The target was the YbjN domain-containing protein from Corynebacterium.

Target sequence: MTTDSNSATIPTPKPIPVTIDRISLIMKEFGIDLSIADEQGTGSQVASANLNGHHVMFAVIGSVLIVRADRATEMPVSDGNPAWHLACNQVNCFNFAAKAVVVDRTDNIVIRAEKDVPIAAGLNDIQLSAMLKNAIDHVLAIQDAVANAGKEIG

Starting minibinder sequence: GVEDLLTDKEKDLVDDLIDEVKEMKEEIPDDEESLKKLRVLATMLFDDIFLLNGRDPNSEDFKKIQKYVMKKAEEVIYQ

Predicted structure:
Amino acid sequence: MTTDSNSATIPTPKPIPVTIDRISLIMKEFGIDLSIADEQGTGSQVASANLNGHHVMFAVIGSVLIVRADRATEMPVSDGNPAWHLACNQVNCFNFAAKAVVVDRTDNIVIRAEKDVPIAAGLNDIQLSAMLKNAIDHVLAIQDAVANAGKEIG
Amino acid sequence: GVEDLLTDKEKDLVDDLIDEVKEMKEEIPDDEESLKKLRVLATMLFDDIFLLNGRDPNSEDFKKIQKYVMKKAEEVIYQ
Repeated sequence: MTTDSNSATIPTPKPIPVTIDRISLIMKEFGIDLSIADEQGTGSQVASANLNGHHVMFAVIGSVLIVRADRATEMPVSDGNPAWHLACNQVNCFNFAAKAVVVDRTDNIVIRAEKDVPIAAGLNDIQLSAMLKNAIDHVLAIQDAVANAGKEIG
Repeated sequence: GVEDLLTDKEKDLVDDLIDEVKEMKEEIPDDEESLKKLRVLATMLFDDIFLLNGRDPNSEDFKKIQKYVMKKAEEVIYQ
């Protein structure tokens, strides 16, 4: 009778390739307009937006989707202060969902939370929507955890 | 030219981006799929340089800079 009790009467849609265009459409349903990088002739593989004070980026590379949330701190890189590096290390030791790193590409230390999602098998729209929400929640939760750890250390 | 739109720090970071792309190209297979992946990585590095430094992705200057930098990266990748 039941092929999947969680999907009552609706057949399970077939997974299809994950693309930045599909991600953009779903994020728009979440109320977030992505800025898609302009790549003539090959289609875009990178998109980004500001979300809750974070620079969020999506990149499709081979069979992986990279989801990042970057947050600038007010600590200058020139201080040479390792507090944020230590905070990222502490959070990484106890978290399984995403990773945190320091990025030194601006005048101030940037904290990067990143989740890499395998997408080789494709995802249907229901699966992709759930995965995007989950990945975003994870990278934002890692950002909160690092911010709290940094206050404790520094 | 477009170089006049870049700060001195941005010029140095672009040089670093191009050097990093050259190094990565030497370590990957010379097939279409691998070169496409490298192209995406170059776009991500560009994003790091310009969007994290507060450039507006919708501005005309950003679009000119992006086209310029990505052309330089593509010359390395597809050479």

However reasonable they seem, the structures and binding effects described here were all computed, not measured.

The first variant combined I28T, V40T and P57E. Binder Val40, in helix 2, lay against target Gln45 and Ile61; in the binder's loops, Pro57 touched target Ser35 and Ile28 had no lasting contact. The variant ranked higher and became the working design. Thr40 kept both contacts and added a hydrogen bond to the Gln45 backbone, Glu57 hydrogen-bonded to Ser35, and Thr28 stayed free of the target. The new polar bonds may have helped, though no single edit could be credited.

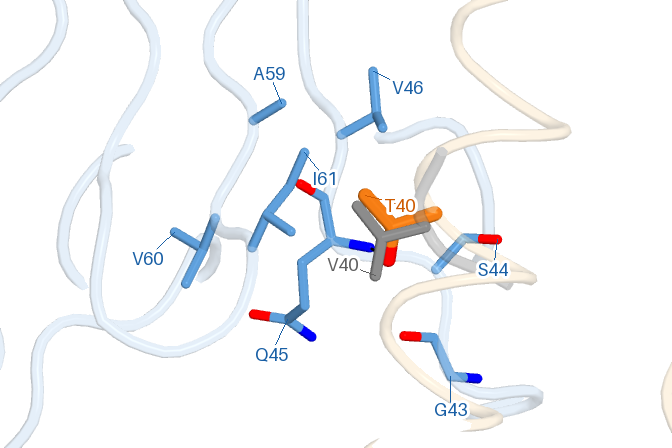
V40T near target Gln45 and Ile61, with the old side chain gray, the new one orange and target residues blue. The close-ups each come from a single predicted structure, whose polar contacts are dashed; the text goes by what most predictions agree on, which may be fewer bonds.

D48N and L52F altered helix 2, where Asp48 formed salt bridges with target Arg105 and Arg112, and both Asp48 and Leu52 sat near target Asp70. The pair was predicted to be deleterious. Asn48 made only a hydrogen bond to Arg112, while Phe52 reached more widely, to target residues including His55 and Val110. Losing the salt bridges probably outweighed the extra packing and any relief of repulsion from Asp70.

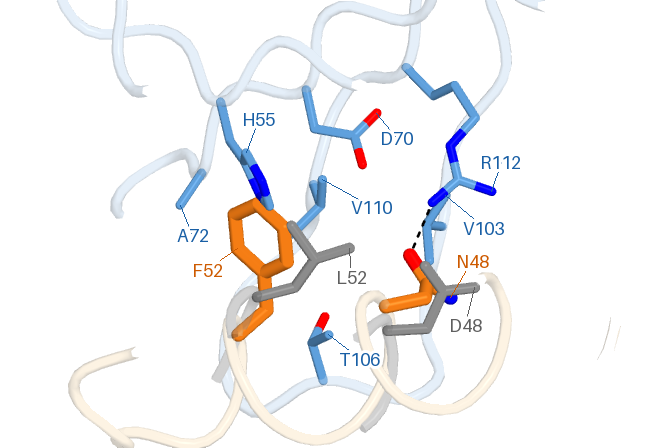
L52F and D48N with target His55, Asp70, Val110 and Arg112.

T43I replaced a helix 2 threonine that hydrogen-bonded to target Ser44 and touched target Val46, while I49V changed a residue without a steady partner. The edits were predicted to be neutral and were not kept. Ile43 still met Val46 but could not make the hydrogen bond, suggesting that this bond was dispensable.

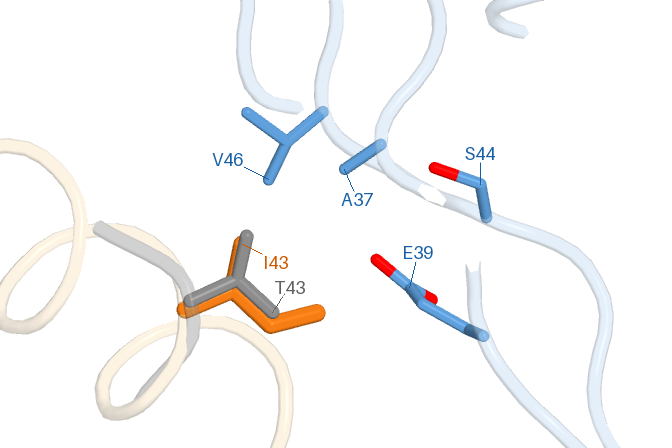
T43I beside target Ser44 and Val46.

L41K and D47F changed a helix 2 leucine resting on target Ile61 and an aspartate that grazed target Val46. This variant ranked higher, and both edits entered the working design. Lys41 only brushed Ile61, but Phe47 settled against target Ala37, Val46 and Ser48. A ring plausibly suited these uncharged side chains better than a carboxylate, although new bonds from binder Glu20 and Asn53 to target Arg105 may also have contributed.

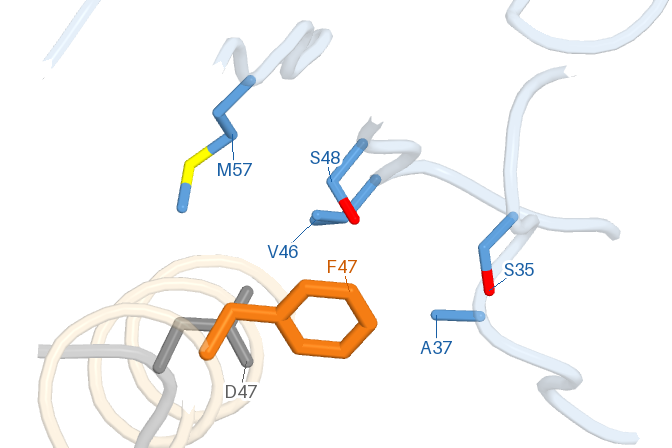
D47F among target Ala37, Val46 and Ser48.

Next came M44Q and E57Q. Binder Met44, in helix 2, covered target Met57, Ala59 and Ile61, and binder Glu57 made a backbone hydrogen bond with target Ser35. The variant ranked lower. Gln44 lost Ile61, Gln57 lost the hydrogen bond, and binder Asp48 lost its bridge to target Arg105. An amide was probably a poor match for the nonpolar strand surface.

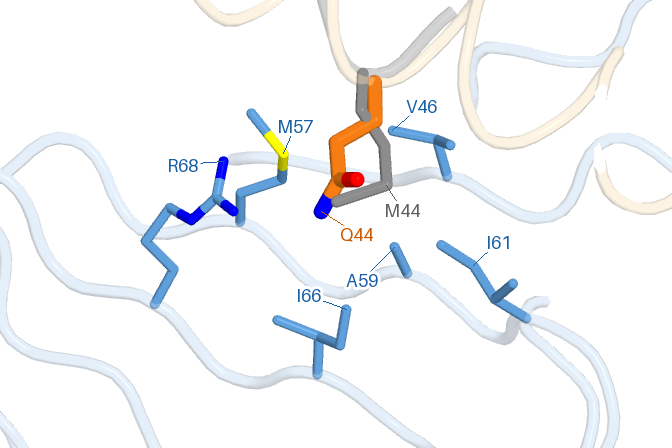
M44Q over target Met57, Ala59 and Ile61.

R39L, L51F and N53S were made together. In helix 2, Arg39 formed a salt bridge with target Glu39 and Leu51 touched target His55; in the following loop, Asn53 bonded to the target's Arg105 backbone and touched its Thr106. The combination was predicted to be deleterious. Leu39 shifted to target Thr42 and Ser44, Phe51 found no additional partner, and Ser53 merely skimmed Thr106. The lost polar interactions were a likely cost.

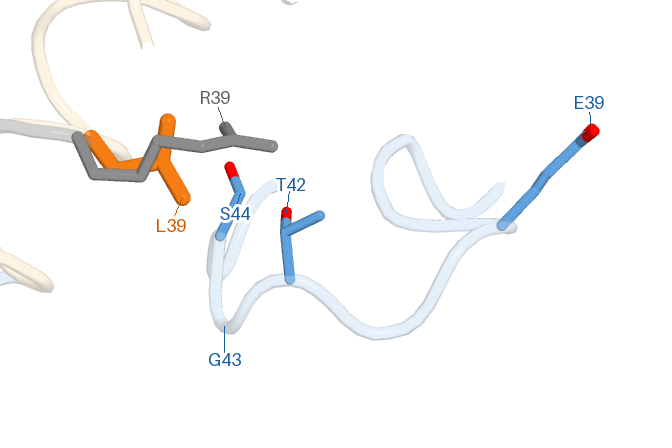
R39L near target Glu39, Thr42 and Ser44.

M44F and N53D replaced the methionine on the target's nonpolar patch and the asparagine bonded to its Arg105 backbone. The result ranked below the working design. Phe44 reached target Val46, Ile66 and Arg68 but left Ile61, and Asp53 held no stable contact. The detached loop residue, a poorly fitting ring or both could have been responsible.

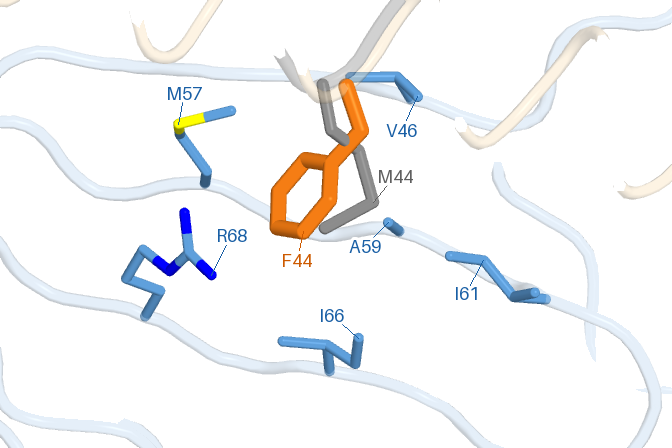
M44F with target Met57, Ala59, Ile66 and Arg68.

Another variant carried F47I, D48A and E57R. Binder Phe47 lay on target Ala37, Val46 and Ser48, binder Asp48 paired with target Arg68, Arg105 and Arg112, and binder Glu57 met target Ser35. The variant ranked far lower. No reliable placement of the binder emerged, so new contacts could not be read. Removing the charge that faced the arginines was one plausible cause.

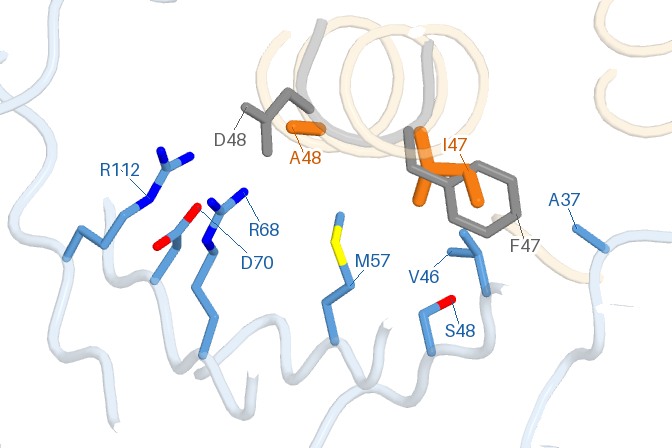
D48A and F47I, overlaid on the earlier design's pose, near target Val46, Arg68 and Arg112.

E20Y changed a helix 1 glutamate paired with target Arg105, and K37V a helix 2 lysine lying on target Ile61. Together they were predicted to be deleterious. Val37 still touched Ile61, but Tyr20 found no steady partner, and binder Leu52 and Asn53 also let go of Arg105. Reduced contact with that arginine may have explained the drop.

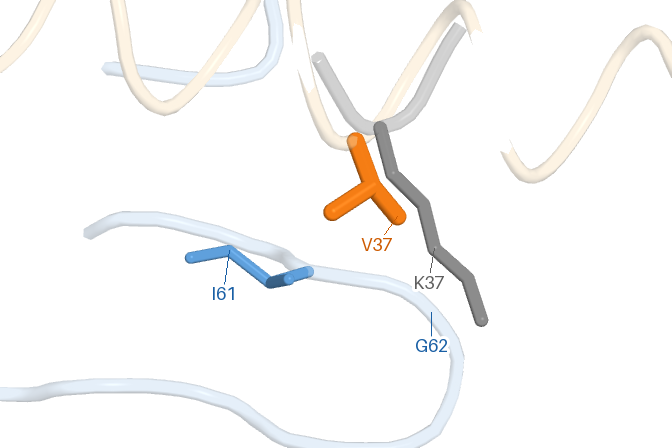
K37V beside target Ile61 and Gly62.

F47E and N53Q exchanged the ring on target Ala37, Val46 and Ser48 and lengthened the amide beside target Arg105 and Thr106. The variant ranked lower. Glu47 hydrogen-bonded to Ser48 and touched target Met57, while Gln53 lost the backbone bond and scarcely met Thr106. The new hydrogen bond apparently did not repay the lost ring packing and loop fit.

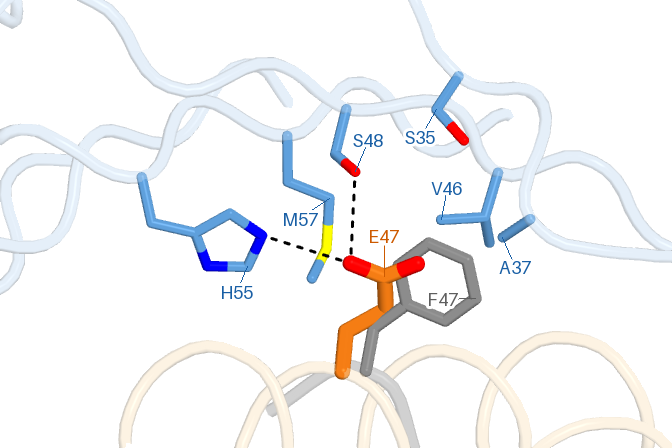
F47E with target Val46, Ser48 and Met57.

R39N, L45E and E57V came next. Binder Arg39 paired with target Glu39, binder Leu45, in helix 2, grazed target Arg105, and binder Glu57 made a backbone hydrogen bond with target Ser35. The set was predicted to be strongly deleterious. Asn39 only brushed target Gly43 and Ser44, and Val57 made only faint contacts around Ser35. Glu45 formed a salt bridge with Arg105, but binder Glu20 lost its own, and binder Glu74 came near the like-charged target Asp38. Trading one bridge for another probably did little to offset the bonds lost at binder positions 39 and 57.

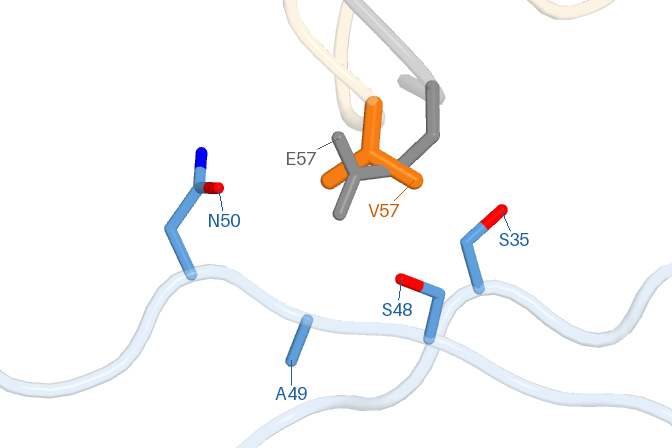
E57V near target Ser35, Ser48, Ala49 and Asn50.

T40V restored the starting residue against target Gln45 and Ile61, and N53D put an acid where asparagine had bonded to the target's Arg105 backbone. The predicted effect was deleterious. Val40 packed as threonine had, whereas Asp53 lost its bond and sat near target Asp107. Repulsion and the loss of a side-chain hydrogen-bond donor made N53D the likelier cause.

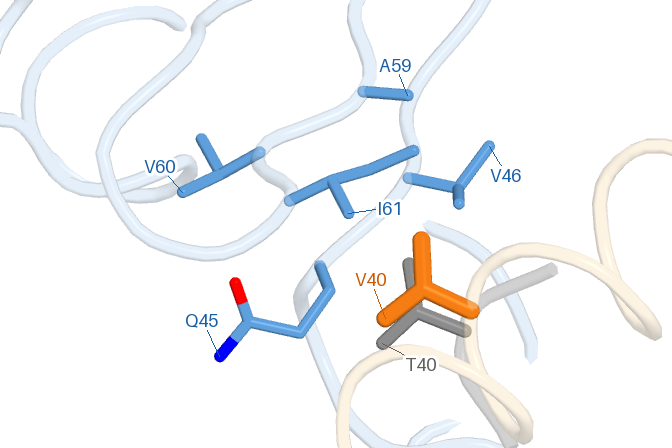
T40V against target Gln45 and Ile61.

T40V and N53D were then joined by F47D, at the ring that covered target Ala37, Val46 and Ser48. This set also ranked lower than the working design. Val40 kept the same partners, Asp47 met target Met57 and hydrogen-bonded to target His55, and Asp53 hardly reached target Thr106. Because the other two edits had already ranked lower together, the cost of F47D remained unclear.

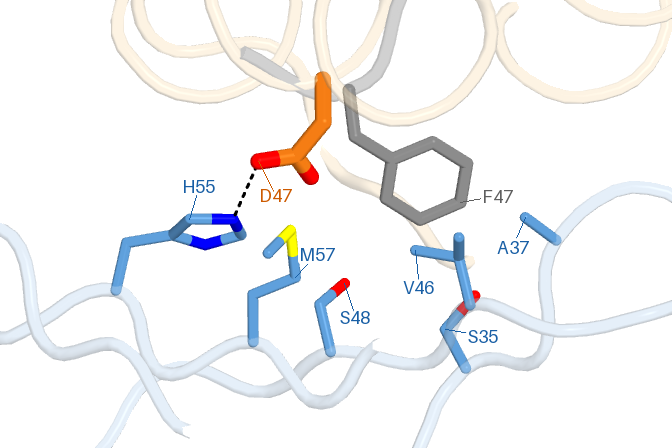
F47D near target Ser48, His55 and Met57.

R39K and L51F changed the arginine paired with target Glu39 and the leucine on target His55. They were predicted to be deleterious. Despite keeping its charge, Lys39 left Glu39 for target Thr42 and Ser44. Phe51 stayed on His55, while binder Phe47 lost target Val46 and Ser48. Either the missing salt bridge or the bulk at binder position 51 could have mattered.

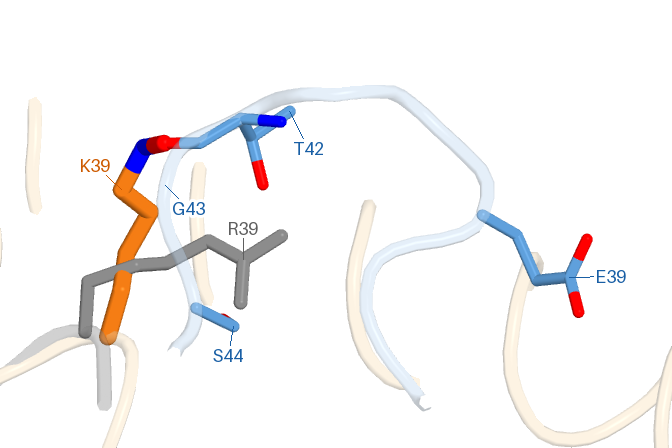
R39K with target Glu39, Thr42 and Ser44.

T43Y enlarged the helix 2 residue on target Val46, and L45A shortened one that lightly touched target Arg105. The pair ranked lower. Tyr43 covered target Ala37 and Val46, both of which binder Phe47 lost, suggesting that the rings competed for one surface. Ala45 made no lasting contact, and the bridge between binder Asp48 and target Arg105 disappeared.

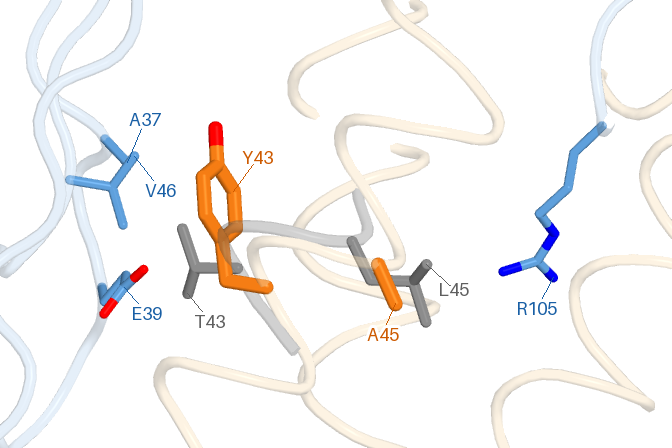
T43Y and L45A near target Ala37, Val46 and Arg105.

L45Y and L51V replaced the leucines that grazed target Arg105 and rested on target His55, respectively. These edits were predicted to be beneficial and were carried forward. Tyr45 packed against Arg105, as binder Ile49 now did, and Val51 retained His55. Binder Phe47 shifted onto target His55 and Met57. An aromatic face against the arginine may have helped, as may the smaller side chain beside the histidine.

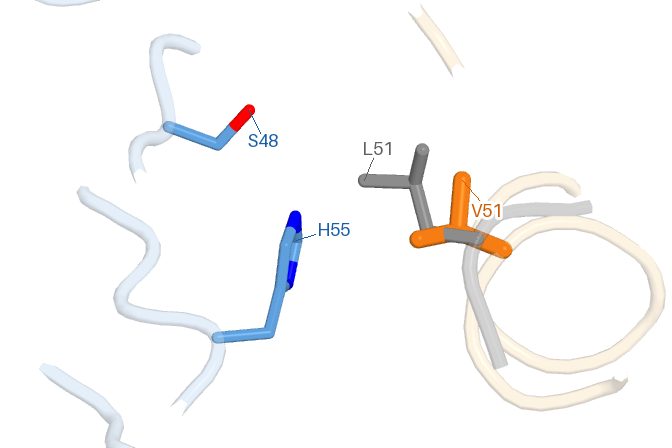
L51V beside target Ser48 and His55.

That variant was the best overall and ranked far higher than the start, with a confidently predicted interface. It carried I28T, V40T, L41K, L45Y, D47F, L51V and P57E.

Final sequence: GVEDLLTDKEKDLVDDLIDEVKEMKEETPDDEESLKKLRTKATMYFFDIFVLNGRDENSEDFKKIQKYVMKKAEEVIYQ

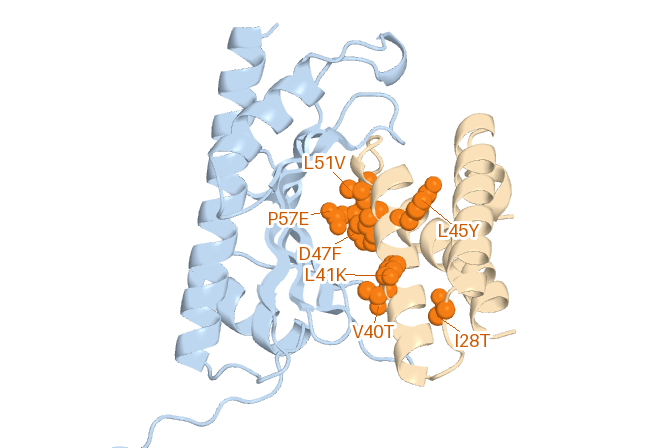
The final complex, with the target pale blue, the binder pale orange and side chains that differ from the start as orange spheres.

The predictions favored an interface carried by binder helix 2 and the following loop, although edits always came in groups, so each preference was an inference. Against the target's strands, they favored binder Met44 on the nonpolar patch, an aromatic Phe47, and compact side chains at binder positions 40, 43 and 51. Around target Arg105 and Arg112, they favored an acidic binder Asp48, with Tyr45 packing against Arg105. Binder Arg39 was preferred beside target Glu39, and binder Asn53 and Glu57 supplied hydrogen bonds, ultimately to the target's Asp107 backbone and to its Ser48 and His55, respectively. On the binder, the changes to avoid were neutralizing Asp48, replacing Arg39, Met44, Asn53 or Glu57, placing an acid at 45 or 47, and adding a ring at 43 or 51.